Substitutions in a minibinder against a flavodoxin

An exposed phenylalanine, flanked by a second phenylalanine and a tryptophan, marks a helical site on flavodoxin from Eubacteriales. The starting binder has 64 residues and three helices. All structures, and all gains, losses and neutral effects described here, are computed rather than measured.

Target: MKSIVVYYSLEGNTKYAAEKIAEMIGADLLELKPVKDYPTGKVSKFFWGGKSAVMAETPDLEPYEFDKDLYERIIIGFPIWASNITPPIRTFIKENDIRDKKIAVFACQGGSGAEKAFEKLKAFIGVDSFEKEMILIDPKRRPSEENENKIEEFCEVM

Starting design: NNEEREILKEGLTDTIVNALKEYFAELGKEPTLEEMFEVTEEDEGLSEEEIEIIKEILEEAAAQ

The two are predicted to dock like this:
């Protein structure tokens, strides 16, 4: 089955997980890059990331190549901002109708909110369920055996 | 507007409070409200209006 990992990463946690998944299952990788970067200040990082997510923004992305007809499975990865879909992912979904694909999702968080974000993402795409869901706690910044075991389980039978 | 402001407060309180507490925990201290304001005001990525919204968030969180 041909698969692609489509992800957005601000601080590298989601990129780490995306690259491991792609290596383990032989999937292609697509990093989404907003034209305008989010701020990295001690407070502004969380305010702007959170605001954009709460307001359901769809930022412009740098040009990317994606042909959904090449893939049977789309794996979507993003960091959790304010229990919401991360805005670059919203833009990708708005630009690409993937409702006919097998969809798996993973999220990286420092705290909580991934479950709510996944429910919002299902509604936004227009599907009832995902093939798999995985939630990781800062997998690059705070390496753990638990995160690695979750990644292995997520990649099983893919 | 006021509706957007309330949505932001409800959506961002935990995120902002936890971010500031984590910053000060790395410095080995528990922050006062005034210290959290100072870090917020020093952040060049925020406008004056955004600073005010964050201060309201912090004040309301401290009152609980």
């Amino acid at each position: 089955m041909k698969s692609i990992v489509v992800y957005y990463s601000l601080e590298g946690n989601t990129k780490y997980a995306a690259e491991k998944i792609a290596e383990m299952i032989g999937a292609d990788l697509l990093e989404l890059k907003p034209v305008k970067d989010y701020p990295t200040g001690k407070v502004s990082k969380f305010f702007w990331g959170g605001k954009s997510a709460v307001m359901a923004e769809t930022p412009d992305l740098e040009p990317y190549e994606f042909d959904k007809d090449l893939y049977e499975r789309i794996i979507i990865g993003f960091p959790i901002w304010a229990s919401n879909i991360t805005p670059p992912i919203r833009t990708f979904i708005k630009e690409n109708d993937i409702r006919d694909k097998k969809i798996a999702v993973f999220a990286c968080q420092g705290g909580s909110g991934a479950e709510k974000a996944f429910e919002k993402l299902k509604a936004f795409i227009g599907v009832d369920s995902f093939e798999k869901e995985m939630i990781l706690i800062d997998p690059k910044r705070r390496p753990s055996e638990e995160n690695e075991n979750k990644i292995e389980e997520f990649c099983e039978v893919m | 507007n006021n509706e957007e402001r309330e949505i932001l407060k409800e959506g961002l309180t935990d995120t902002i409070v936890n971010a500031l507490k984590e910053y000060f925990a790395e410095l080995g201290k528990e922050p006062t409200l005034e210290e959290m304001f100072e870090v917020t005001e020093e952040d060049e990525g925020l406008s004056e209006e955004e600073i005010e919204i964050i201060k309201e968030i912090l004040e309301e969180a401290a009152a609980q």

That phenylalanine, target Phe47, initially meets binder helices 1 and 3 and the loop preceding helix 3. Each mutant is made from and compared with the working design, the best so far, and only improvements are carried forward.

After E4K+L20F, the predicted affinity is about the same. In helix 1, Lys4 gives up the contact Glu4 made with target Met55, while Phe20 rests on target Val43 as leucine did.

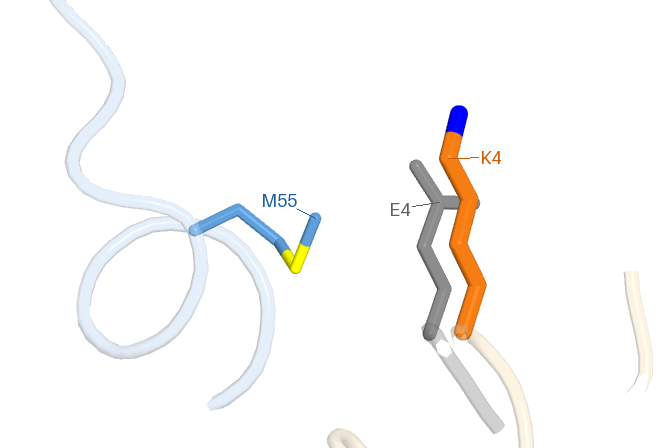
E4K beside target Met55, with the old side chain gray, the new one orange and target residues blue. Throughout, dashed lines are the polar contacts of just the one model drawn; some don't hold up in repeat predictions, and the text doesn't count them.

For L20I+Y23L, computed binding is essentially unchanged. Both helix 1 positions keep their target partners, Val43 and Lys42 respectively, suggesting that aliphatic side chains suffice there.

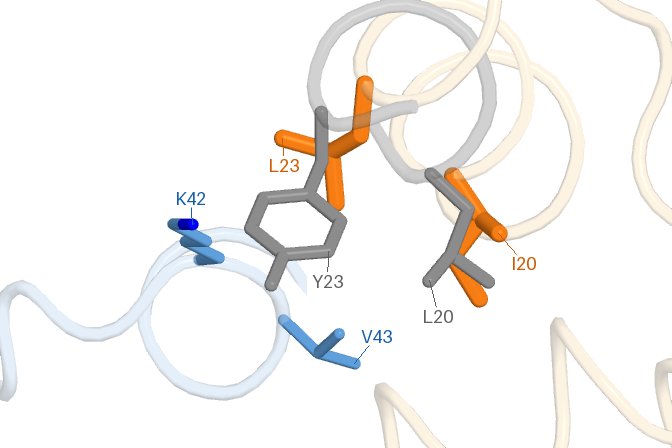
L20I+Y23L with target Lys42 and Val43.

The predicted effect of I7F+A19G is an increase in binding, and this mutant becomes the working design. Ile7 only grazed target Val54, whereas Phe7 lies against both Val54 and Met55. Farther along helix 1, Gly19 loses most of alanine's contact with target Phe46. Better hydrophobic coverage by the ring is a plausible cause, but neither substitution is tested alone.

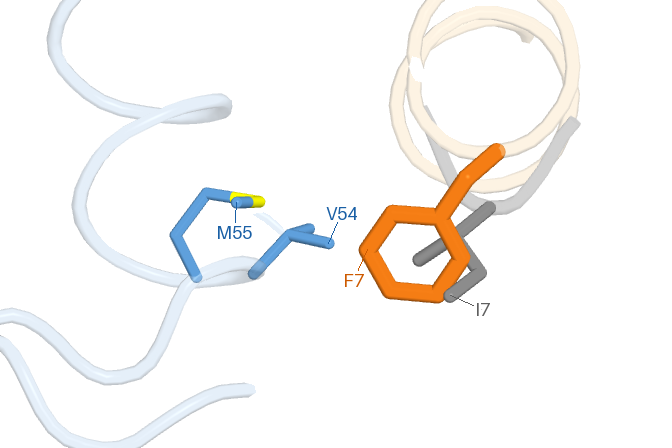
I7F with target Val54 and Met55.

After L8M+L12K, the expected affinity is far lower, and the complex cannot be modelled reliably. In helix 1, Leu8 lay against target Lys51 and Met55, and Leu12 against Phe47, Gly50 and Lys51. Burying a charge near target Lys51 is probably costly, although L8M may contribute.

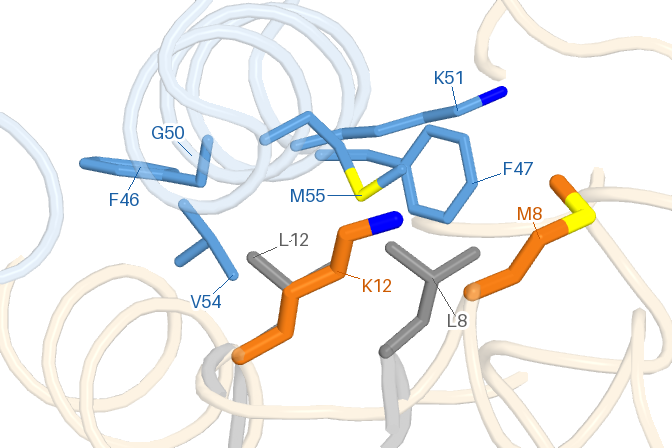
L8M+L12K laid onto the earlier pose, near target Phe47, Gly50, Lys51 and Met55.

For E22D+Y23L+E50K, modelled binding is weakened. The shorter Asp22 loses the salt bridges from helix 1 to target Arg141 and Arg142, while Leu23 still meets target Lys42. In helix 3, Lys50 stays against target Phe47 and Trp48 but lacks glutamate's hydrogen bond to Trp48. Either polar loss could matter.

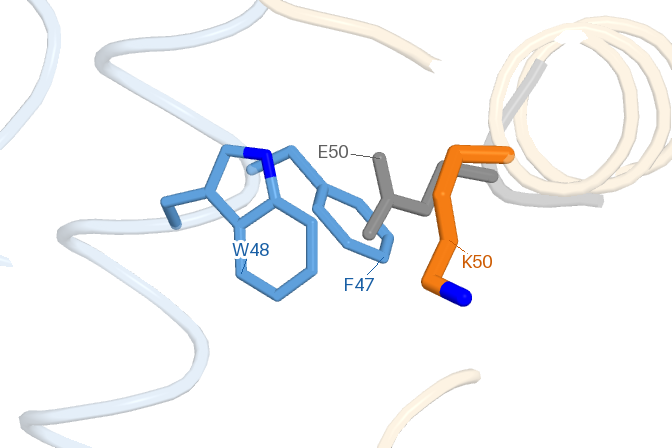
E50K with target Phe47 and Trp48.

L46A brings a large decrease in predicted binding and leaves the binder's placement uncertain. Leu46 reached from the loop to target Val43, Ser44 and Phe47. This single substitution isolates its importance: a methyl group presumably cannot fill the same space.

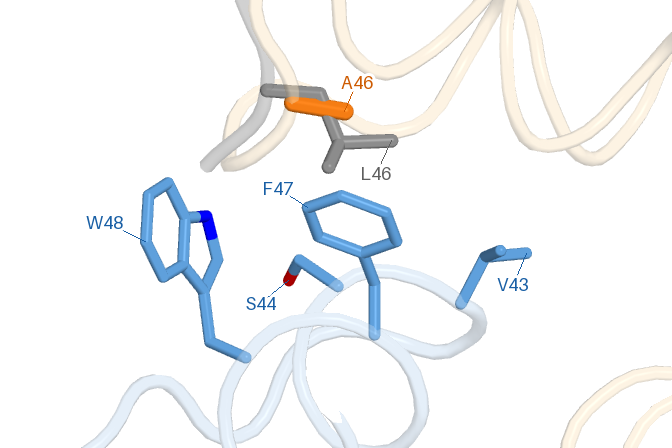
L46A with target Val43, Ser44, Phe47 and Trp48.

After E26T+I54A, the computed affinity is lower. Thr26 in helix 1 loses the salt bridge to target Arg141. In helix 3, Ile54 covered target Val43 and Phe47, but alanine scarcely reaches Val43. A new contact between binder Ile53 and target Phe47 apparently does not compensate.

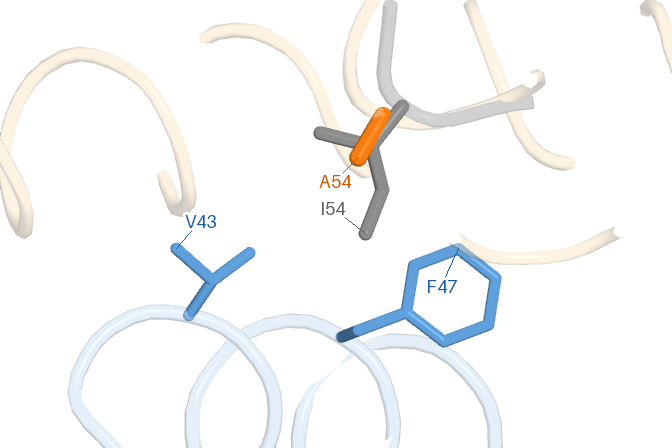
I54A with target Val43 and Phe47.

For L12M+E26F+I54T, predicted binding is weaker than in the working design. Met12 keeps leucine's partners, Phe26 only brushes target Arg141, and Thr54 makes marginal contact with target Val43 and Phe47. The lost salt bridge and looser helix 3 packing are again likely causes, and remain unseparated.

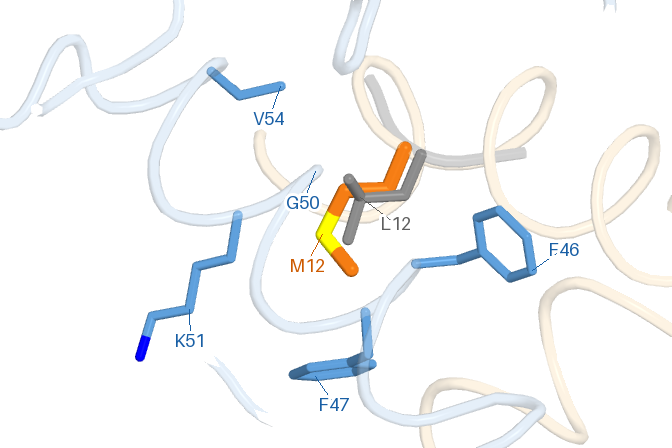
L12M with target Phe47, Gly50 and Lys51.

The computed effect of F7D+I54W is a large decrease in binding, with no dependable bound structure. Asp7 puts a charge where the ring covered target Val54 and Met55, and Trp54 may be too bulky for isoleucine's place against target Val43 and Phe47.

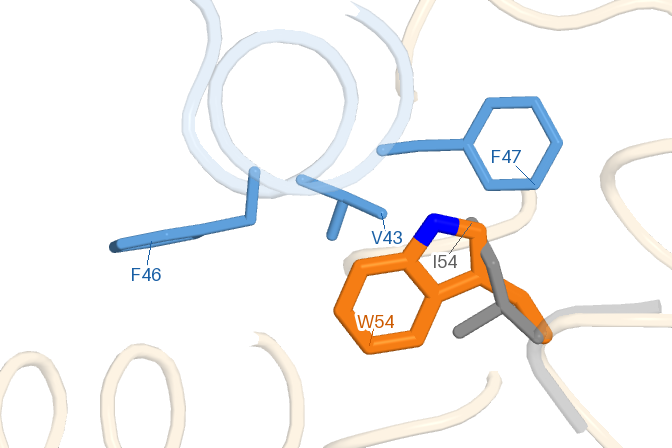
I54W with target Val43, Phe46 and Phe47.

After G19Q+G45S, the predicted affinity is lower. Gln19 gains contact with target Phe46, while Ser45 in the loop only skims the target. Binder Thr15 loses Phe46, and binder Leu20 and Thr40 lose target Val43, so the added bulk may displace neighboring packing.

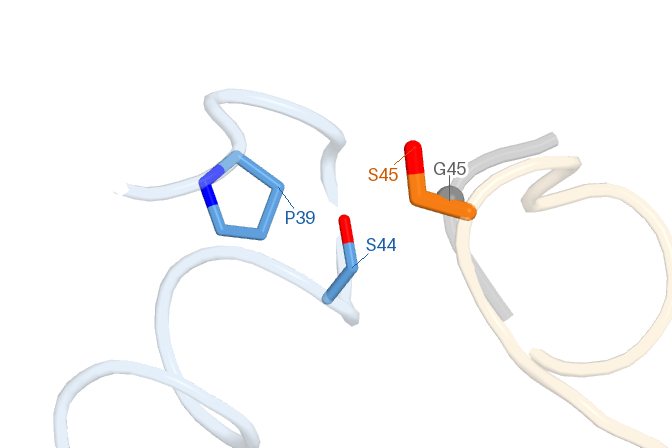
G45S with target Pro39 and Ser44.

For L20M+D43Y+I54K, modelled binding is greatly weakened and the docking is uncertain. The binder's loop residue Asp43 hydrogen-bonded to the backbone of target Lys42, Val43 and Ser44, and to the Ser44 side chain. A small carboxylate suits this start of a helix, and tyrosine is unlikely to replace it. Lys54 also brings charge to a hydrophobic contact, and Met20 alters a partner of target Val43, so the cause may be shared.

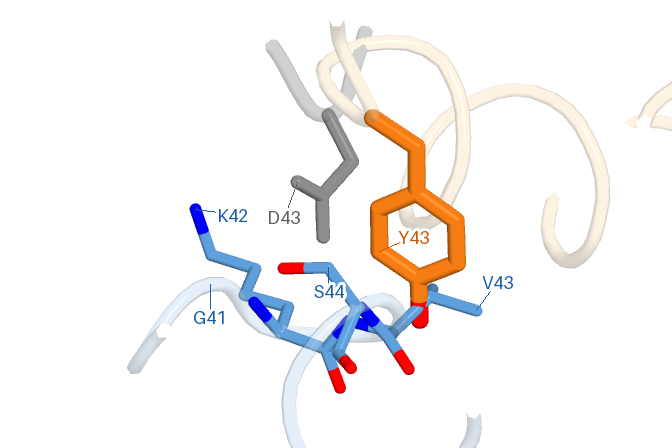
D43Y laid onto the earlier pose, with target Gly41, Lys42, Val43 and Ser44.

Y23E+E50I gives an increase in predicted binding, and both substitutions are kept. Tyr23 leaned on target Lys42; Glu23 instead forms a salt bridge with target Lys45 and touches Phe46. Ile50 gives up the hydrogen bond to target Trp48 but offers that ring and Phe47 a nonpolar surface. Each side chain seems to suit its surroundings, and either could drive the gain.

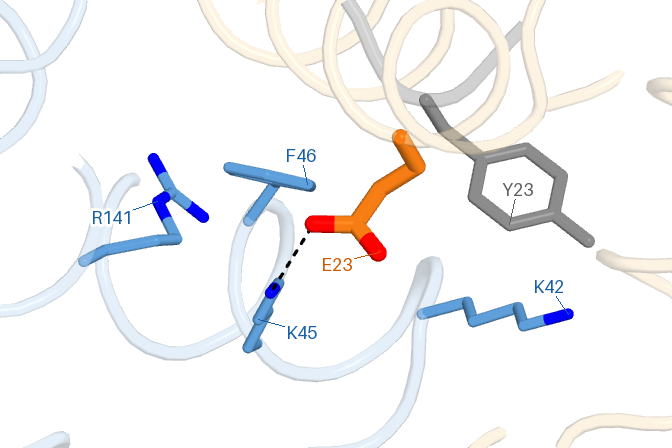
Y23E with target Lys42, Lys45, Phe46 and Arg141.

After F7Y, the expected affinity is about the same, so Phe7 stays. Tyrosine also covers target Val54 and Met55, and its hydroxyl appears to add little.

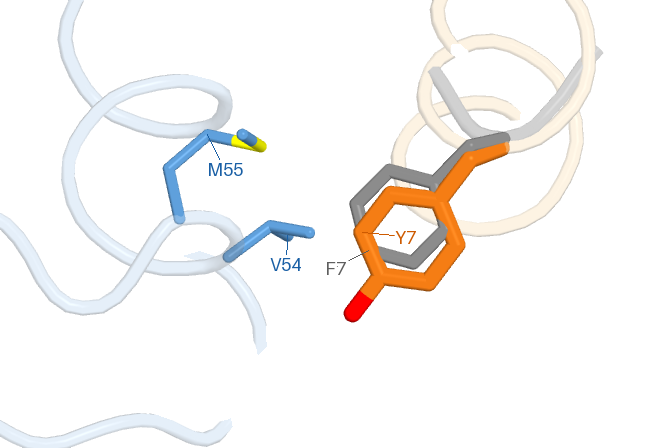
F7Y with target Val54 and Met55.

For L20I+E26L+S47T, computed binding is improved, and all three enter the working design. Ile20 stays on target Val43, and loop residue 47 has no stable target contact before or after. Leu26 exchanges the salt bridge to target Arg141 for packing against Arg141 and Arg142. That bridge is thus dispensable here, perhaps because packing replaces it, though the gain cannot be assigned to one substitution.

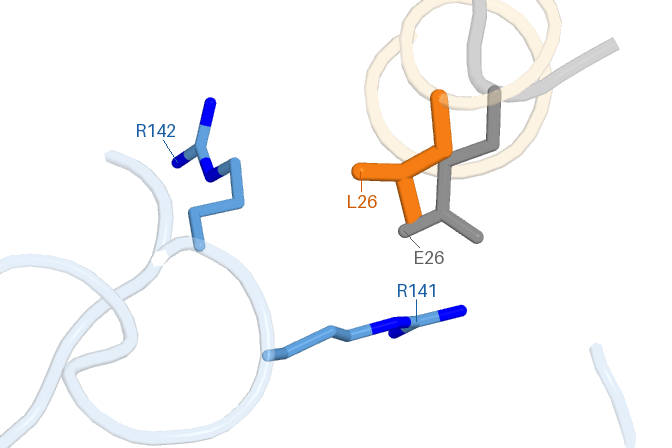
E26L with target Arg141 and Arg142.

The predicted effect of L12H+L26Y+D43W is a large decrease in binding, without a trustworthy model of the complex. His12 brings polarity to the contact with target Phe47, Tyr26 enlarges the residue facing the target arginines, and Trp43 removes the carboxylate that held the target backbone. Any of these could contribute.

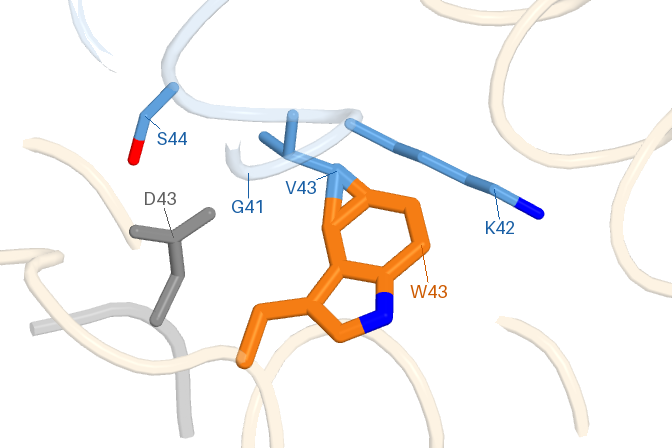
D43W with target Gly41, Lys42, Val43 and Ser44.

After I20V+G45N, the modelled affinity is lower. Val20 still meets target Val43, and Asn45 keeps the backbone hydrogen bond to target Trp48 while adding contact with Pro39. Binder Asp43 loses its packing against target Val43, but the contacts do not clearly explain the decline.

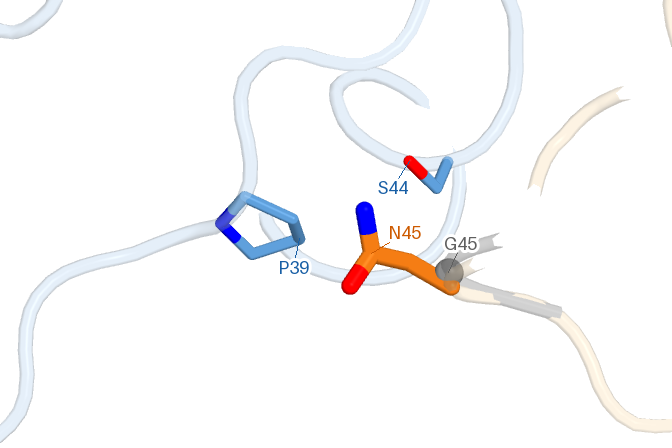
G45N with target Pro39 and Ser44.

For T40V+I50E, predicted binding is greatly weakened. Val40 in helix 2 still touches target Val43, and Glu50 still touches target Phe47 and Trp48. Binder Glu22 trades a hydrogen bond to the backbone of target Gly111 for a salt bridge with Arg142. Returning charge to the aromatic patch may be unfavorable, although these modest contact changes do not account for so large a loss.

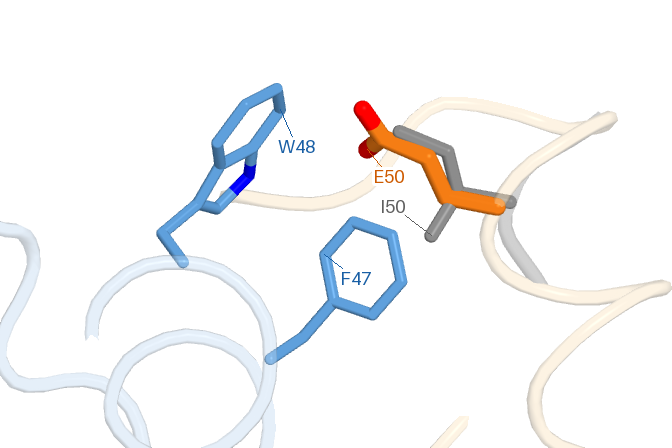
I50E with target Phe47 and Trp48.

I50A yields an increase in computed binding and is retained. Alanine still contacts target Phe47 and Trp48. Elsewhere, binder Thr15 gains a hydrogen bond to the backbone of target Ala82, and binder Ile16 and Val39 meet target Phe46 and Lys42, respectively. Binder Leu12 loses target Lys51, and Thr40 loses target Val43. The smaller side chain may let the binder settle into a better fit.

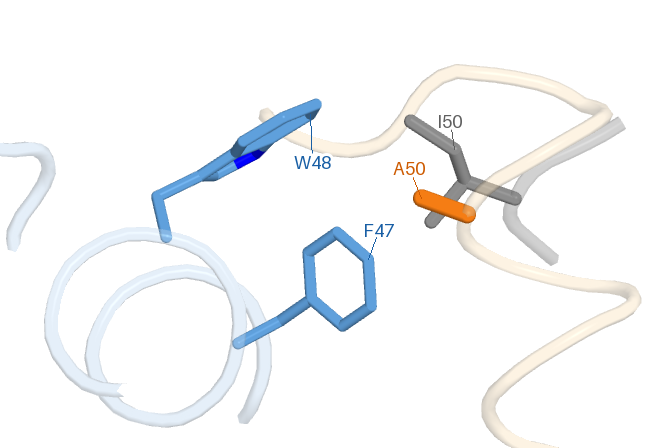
I50A with target Phe47 and Trp48.

This last mutant is the best design overall, carrying I7F+A19G+L20I+Y23E+E26L+S47T+E50A relative to the start. Its predicted binding is far better than that of the starting design, and its interface is modelled with confidence.

Final design: NNEEREFLKEGLTDTIVNGIKEEFALLGKEPTLEEMFEVTEEDEGLTEEAIEIIKEILEEAAAQ

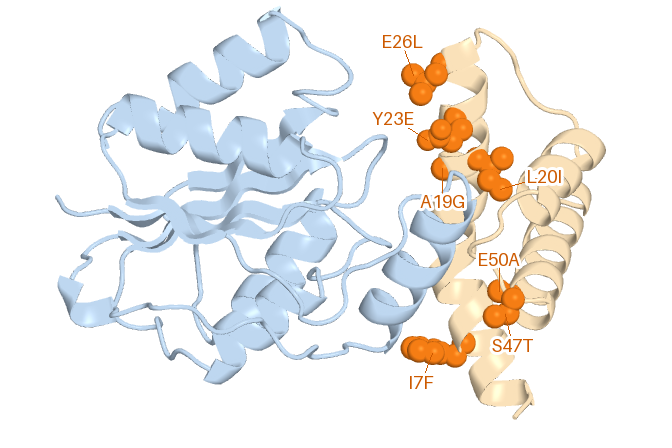
The final complex, with the target pale blue, the binder pale orange and side chains that differ from the start as orange spheres.

The predictions favor a binder that surrounds target Val43, Phe46 and Phe47 with aliphatic side chains, here Leu12, Ile16, Ile20, Leu46 and Ile54, with the most direct evidence for Leu46. In the binder loop they favor Asp43, to hydrogen-bond to the start of the target helix, and Gly45. Binder position 50 does best small and nonpolar against target Phe47 and Trp48. At the edges, the favored designs place an aromatic ring at position 7 over target Val54 and Met55, and glutamate at 23 near target Lys45 and Arg141, though both arrive with other substitutions.

The predictions disfavor trimming binder Leu46 to alanine. With less certainty, because the evidence comes from combined substitutions, they also disfavor charge at binder positions 7, 12, 50 or 54, an aromatic residue at 43, and a much smaller or larger residue at 54.